# Editing a minibinder against an Ignavibacteria cofactor biosynthesis domain

The target is a dinitrogenase iron-molybdenum cofactor biosynthesis domain-containing protein from Ignavibacteria.

Target sequence: MRRIAITVFHERVAPRLDSADNLILVTVDNGKIKSRELVLLREKDPLRKVDVIFKIKPDLLICGWLTKMCEYKLRHSNIKLIPWVQGNVENILSLCLENTVIEGSYYADKTLSELYSVK

The site is mostly loops, presenting the rings of F9, P15, W65 and W84 among charged residues such as R12, R16 and D21. A 93-residue minibinder covers it with helices 2 and 3 and the loop between them.

Starting binder: QTAKEKALELLKKYIKELEELKKKVKSDKQKEKIEELIDYANAFIDDVPDFSKLAPPPFFDFDNESGEDAFLKFMKNWIENWFKDMIQIIRKQ

Predicted starting complex, target first:
């Protein structure tokens, strides 16, 4: 069972970790999504937002940009970090299940057919 | 111009585009989404980070003079892509 956290703004990955007000926690079992939970990040201080993420204890955190201090804390934890990601959350989740999400990637908002079309 | 000044110019540009889009949409639900996005963009303007304190993607090579310029271009495109996509989503609804 794998826990994936994504900082979000509506249906998209939030542009900044330090200003993100919402996080979605997704539980995956045997490559299938078992649950989605919306978590409010009410703390204004970016380092305090990271402390909340530590309490959530996800296996993977996907976010937009972040400060060097936040990155340092996360990289020195058991949480895998993939920052600098843009795109629709559901499309990103599908790519996460395939282990194809890469740091620094812009995933344009395409339909699933467009993402998987080869022709 | 600094990366901060360029980011502020982009954010102000997108606020103007969002204000114009708000006038054209008829749905109260779409207007509310546009207002939330304008509020988010204004919050960016009030708290634009010092880009030197950001953790850049690992594929930038800061050992040469072009690496910092490449990161600044990446930042500009990253902000632009995010707001363009949000605006496009609103227009398709």
């Amino acid at each position: 069972m794998r826990r994936i956290a994504i900082t979000v703004f509506h249906e998209r990955v939030a542009p900044r970790l330090d200003s993100a007000d919402n996080l979605i926690l997704v539980t995956v079992d045997n490559g299938k999504i078992k649950s989605r939970e919306l978590v409010l990040l009410r703390e204004k201080d970016p380092l305090r937002k990271v402390d909340v993420i530590f309490k959530i204890k996800p296996d993977l955190l996907i976010c937009g940009w972040l400060t060097k201090m936040c990155e340092y804390k996360l990289r020195h934890s058991n949480i895998k970090l993939i920052p600098w990601v843009q795109g629709n959350v559901e499309n990103i989740l599908s790519l996460c299940l395939e282990n194809t999400v890469i740091e620094g990637s812009y995933y344009a908002d395409k339909t699933l057919s467009e993402l998987y079309s080869v022709k | 111009q600094t990366a901060k000044e360029k980011a502020l110019e982009l954010l102000k540009k997108y606020i103007k585009e969002l204000e114009e889009l708000k006038k054209k949409v008829k749905s109260d639900k779409q207007k509310e989404k546009i207002e939330e996005l304008i509020d988010y963009a204004n919050a960016f303007i009030d708290d634009v980070p010092d880009f030197s304190k950001l953790a850049p993607p690992p594929f930038f090579d800061f050992d040469n003079e072009s690496g910092e310029d490449a990161f600044l271009k990446f930042m500009k495109n990253w902000i632009e892509n995010w707001f363009k996509d949000m605006i496009q989503i609103i227009r398709k609804q």

All structures and outcomes here are computed, not measured. Each mutant is built from and compared with the template, the best design so far.

## L37Q, L54I and M86I

Binder L37 rests on target F9, L54 on target W65, and M86 on target F9 and R12. Together, these edits are expected to hurt. Q37 keeps F9 and I54 adds W84, but I86 only grazes R12, and binder W82 loses F9 and two hydrogen bonds. Thinner packing around F9 may be responsible, though no edit is isolated.

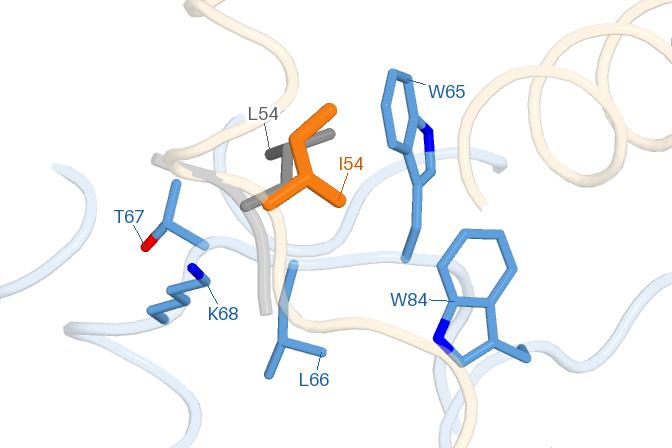
L54I near target W65 and W84, with the old side chain gray, the new one orange and target residues blue. Here and below, any dashes link polar atoms that lie close in one sampled model; a bond that most other predictions lack is treated as absent in the text.

## F44L

In helix 2, binder F44 lies against target P15, R16 and W65. Leucine leaves the predicted chance of binding about the same, and the template stays. L44 touches only R16, so the ring's other contacts seem dispensable here.

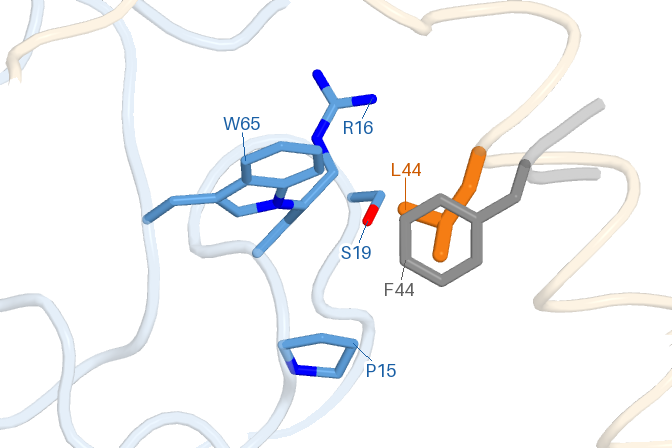
F44L with target P15, R16, S19 and W65.

## W78Q

From helix 3, binder W78 contacts target P15, G64, W65, W84 and Q86. The glutamine mutant is far less likely to bind, by the model. It finds no reliable pose, probably because a flexible polar side chain cannot replace a broad ring in this largely nonpolar hollow.

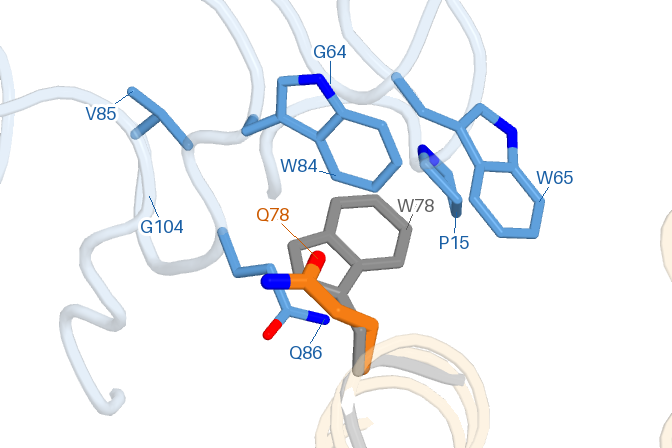
W78Q among target P15, G64, W65, W84 and Q86.

## P56Y

The binder's loop residue P56 just brushes target K68 and W84. Tyrosine is expected to make little difference and is not kept. Y56 only skims W84, suggesting a peripheral position.

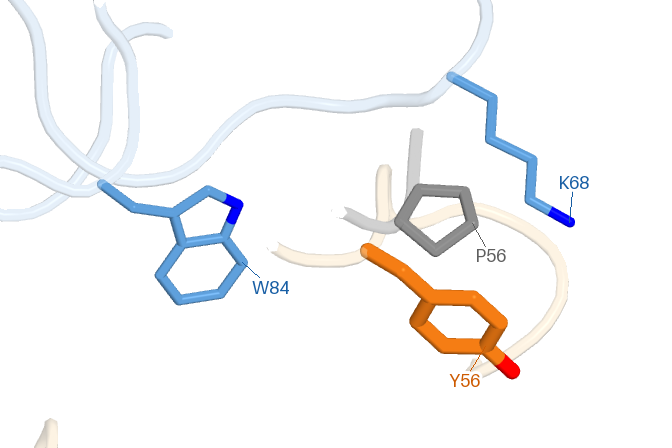
P56Y beside target K68 and W84.

## L54W

Binder L54, in the same loop, touches only target W65. With tryptophan, the design is more likely to bind, by the model, and becomes the template. W54 spreads across target R16, D18, W65, L66 and T67. That wider coverage plausibly outweighs the loss of contacts between binder F71, F74 and M75 and target W84.

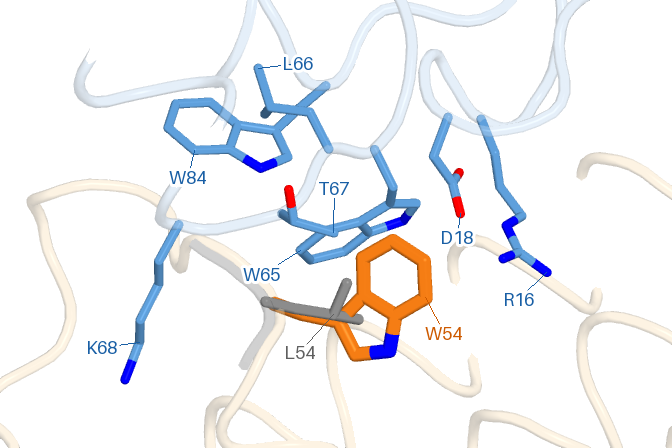
L54W with target R16, D18, W65, L66 and T67.

## Y40D

Binder Y40, in helix 2, sits against target F9 and P15. Aspartate is expected to hurt badly. D40 hydrogen-bonds to target S19 but leaves both rings, likely a poor exchange that also puts a charge beside nonpolar surface.

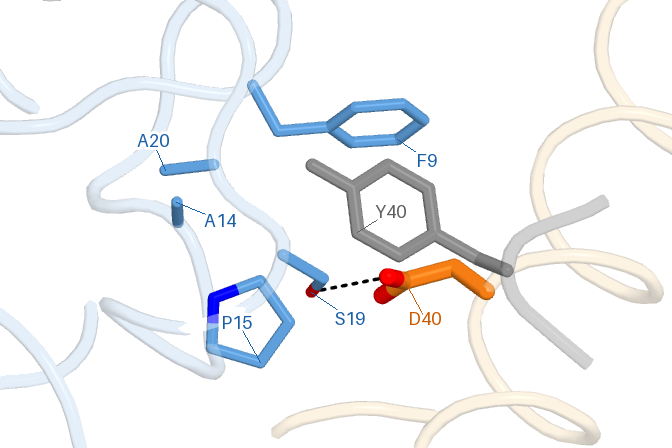
Y40D near target F9, P15 and S19.

## K33P, W54E and F59K

Binder K33 touches target F9 and H10 and pairs with E11. W54 covers the patch around target W65, while binder F59 has no lasting contact. This mutant is much less likely to bind, by the model. E54 keeps W65 and forms a salt bridge with target R16, but neither P33 nor K59 holds the target. Proline may disturb helix 2, though its effect cannot be separated from the others.

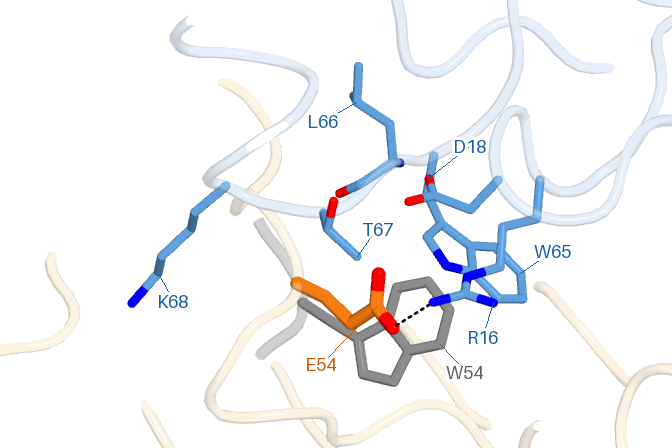
W54E with target R16, D18 and W65.

## L37F

Binder L37 meets target F9 from helix 2. Phenylalanine is expected to hurt considerably. F37 still touches F9, while binder K33 loses F9 and its salt bridge to target E11. The ring may crowd this corner, but the contacts hardly explain so large a drop.

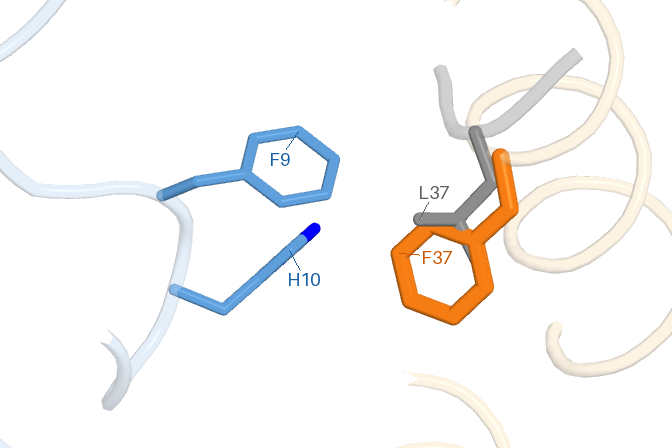
L37F beside target F9 and H10.

## A55R

Binder A55 nestles against target L66, K68 and E71, its backbone hydrogen-bonding to L66 and W84. Arginine makes the design far less likely to bind, by the model. No dependable pose emerges. Despite the nearby acid, the long side chain probably cannot fit where the backbone approaches so closely.

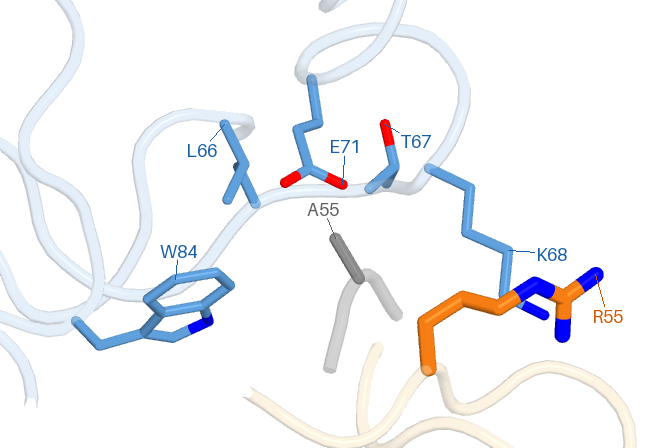
A55R laid onto the template's pose, with target L66, K68, E71 and W84.

## W54A, P58S and W78F

Binder W54 spans the patch around target W65, P58 touches target W84, and W78 fills the hollow by target P15. The combination is expected neither to help nor to hurt, so the template stands. A54 keeps only W65, S58 hydrogen-bonds to target E103, and F78 retains most of tryptophan's partners. Binder F71, F74 and M75 regain W84, so gains may offset losses.

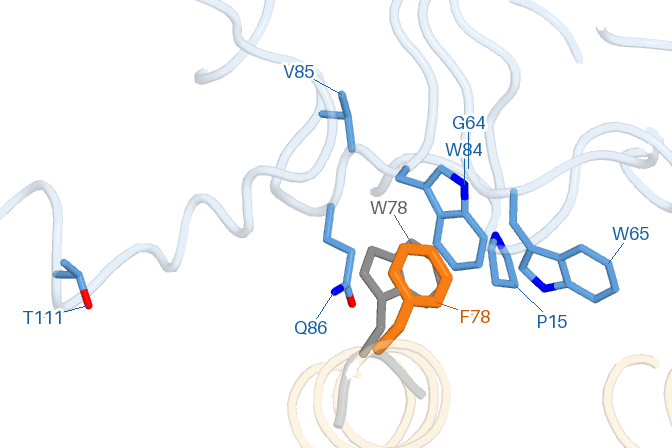
W78F among target P15, W65, W84 and Q86.

## W78N

The template's W78 packs between target P15, G64, W65, W84 and Q86. By the model, the asparagine mutant is less likely to bind. N78 keeps W65 and adds a hydrogen bond to Q86 but loses the other three residues. As with glutamine, a polar amide seems a poor substitute for a ring.

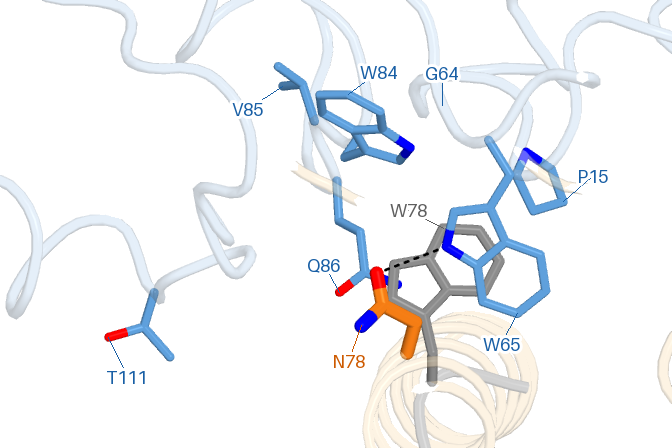
W78N with target P15, G64, W65, W84 and Q86.

## Y40F

Binder Y40 covers target F9 and P15, and this edit removes just its hydroxyl. It is expected to hurt. F40 keeps both contacts, so packing here does not explain the result. The hydroxyl may help seat the helix, since it bonds to target S19 in the starting design, although that bond is not evident in the template.

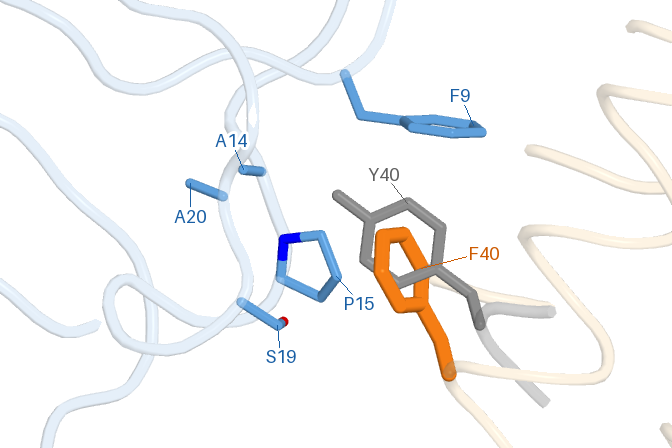
Y40F near target F9, P15 and S19.

## E36K

In helix 2, binder E36 touches target F9 and hydrogen-bonds to H10. Reversing the charge is expected to help, and this mutant becomes the template. K36 keeps F9 and forms a salt bridge with target D21. Lysine probably suits that acidic neighbor better, even though binder K33 loses its pairing with target E11.

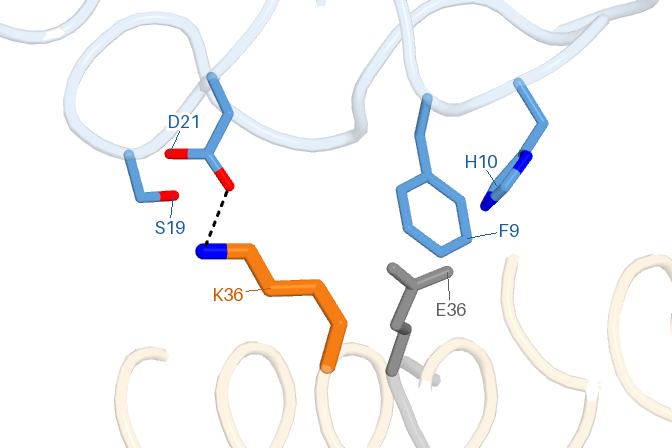
E36K with target F9, H10, S19 and D21.

## K33I, D47G and I89A

Binder K33 lies on target F9 and H10, D47 pairs with target R16 near D18, and I89 touches target R12. The triple mutant is far less likely to bind, by the model. I33 keeps both contacts, whereas G47 and A89 disengage. Losing the salt bridge and loosening helix 2 with glycine are plausible causes, but neither is tested alone.

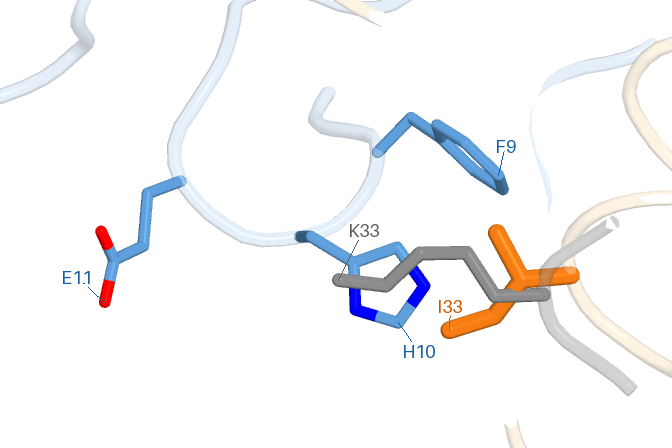
K33I beside target F9, H10 and E11.

## K53Y, F74M and M75L

Binder K53 touches target T67, bonds backbone to backbone with K68, and sits near the like charge of R16. Binder F74 contacts target W65 and Y116, and M75 also meets W65. The predicted chance of binding barely moves, and the edits are dropped. Y53 keeps T67 and K68, L75 keeps W65, and M74 loses contact. Relief of charge repulsion may balance the lost packing.

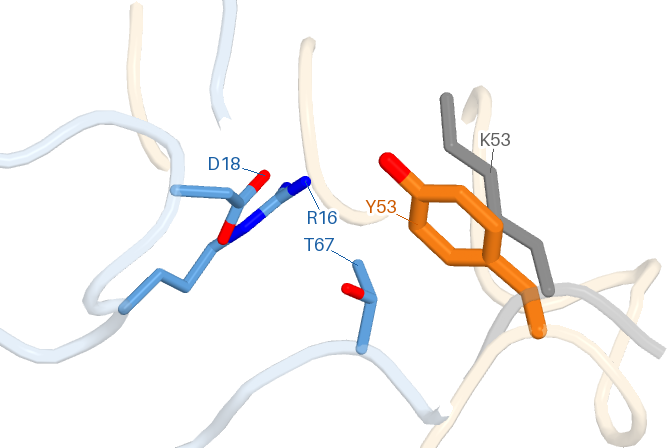
K53Y with target R16, D18 and T67.

## K53R, N81P and W82Y

Binder K53 contacts target T67 and K68 near R16, and N81 grazes target Q86. Binder W82 lies on target F9, P15 and Q86 and hydrogen-bonds to V13's backbone. Together the edits are expected to help, giving a new template.

The pose shifts. R53 keeps only the K68 backbone bond, P81 skims Q86 and target Y106, and Y82 retains P15 and a backbone bond to Q86. Binder K36 gains a hydrogen bond to target S19's backbone, while binder A43 and D47 settle against target R16 and W65, respectively. The benefit may come from this reseating, and no single edit can claim it.

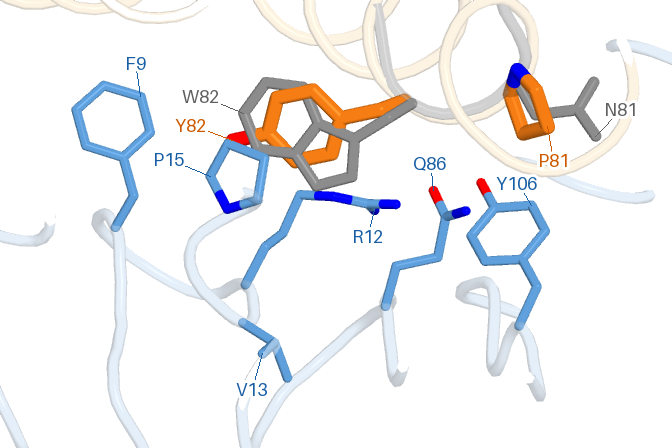
W82Y and N81P near target F9, P15, Q86 and Y106, with the old binder laid onto the new pose.

## What the target wants from a binder

The best design carries E36K, K53R, L54W, N81P and W82Y. By the model, it is far more likely to bind than the start, and its interface is confidently predicted.

Final binder: QTAKEKALELLKKYIKELEELKKKVKSDKQKEKIEKLIDYANAFIDDVPDFSRWAPPPFFDFDNESGEDAFLKFMKNWIEPYFKDMIQIIRKQ

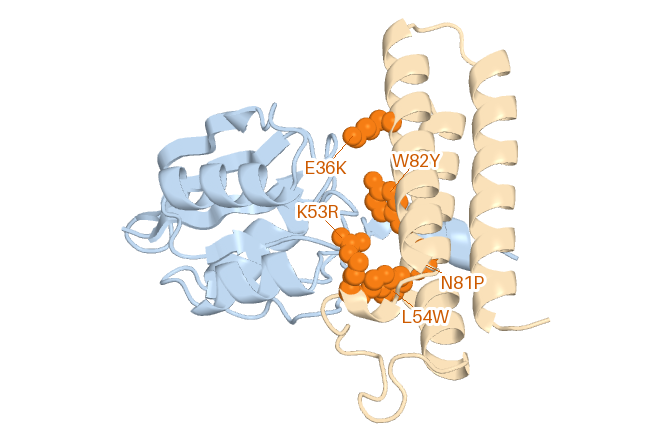
The final complex, with the target pale blue, the binder pale orange and side chains that differ from the start as orange spheres.

The predictions favor aromatic residues against the target's exposed rings. Binder position 78 suits tryptophan in the hollow by target P15 and W84, with phenylalanine tolerated in one combination. Position 40 prefers tyrosine over target F9 and P15. Tryptophan improves on leucine at 54, finishing against target W65 and W84, although alanine passes there alongside other edits.

Binder 55 should stay small, letting its backbone pair with target L66, and 37 does best as leucine. Around this core, the predictions favor lysine at 36 facing target D21. The best design also keeps binder D47 and D85 paired with target R16 and R12, though neither is tested alone. Binder 44 and 56 appear more forgiving.

The clearest things to avoid are polar amides at 78, aspartate or phenylalanine at 40, phenylalanine at 37 and arginine at 55.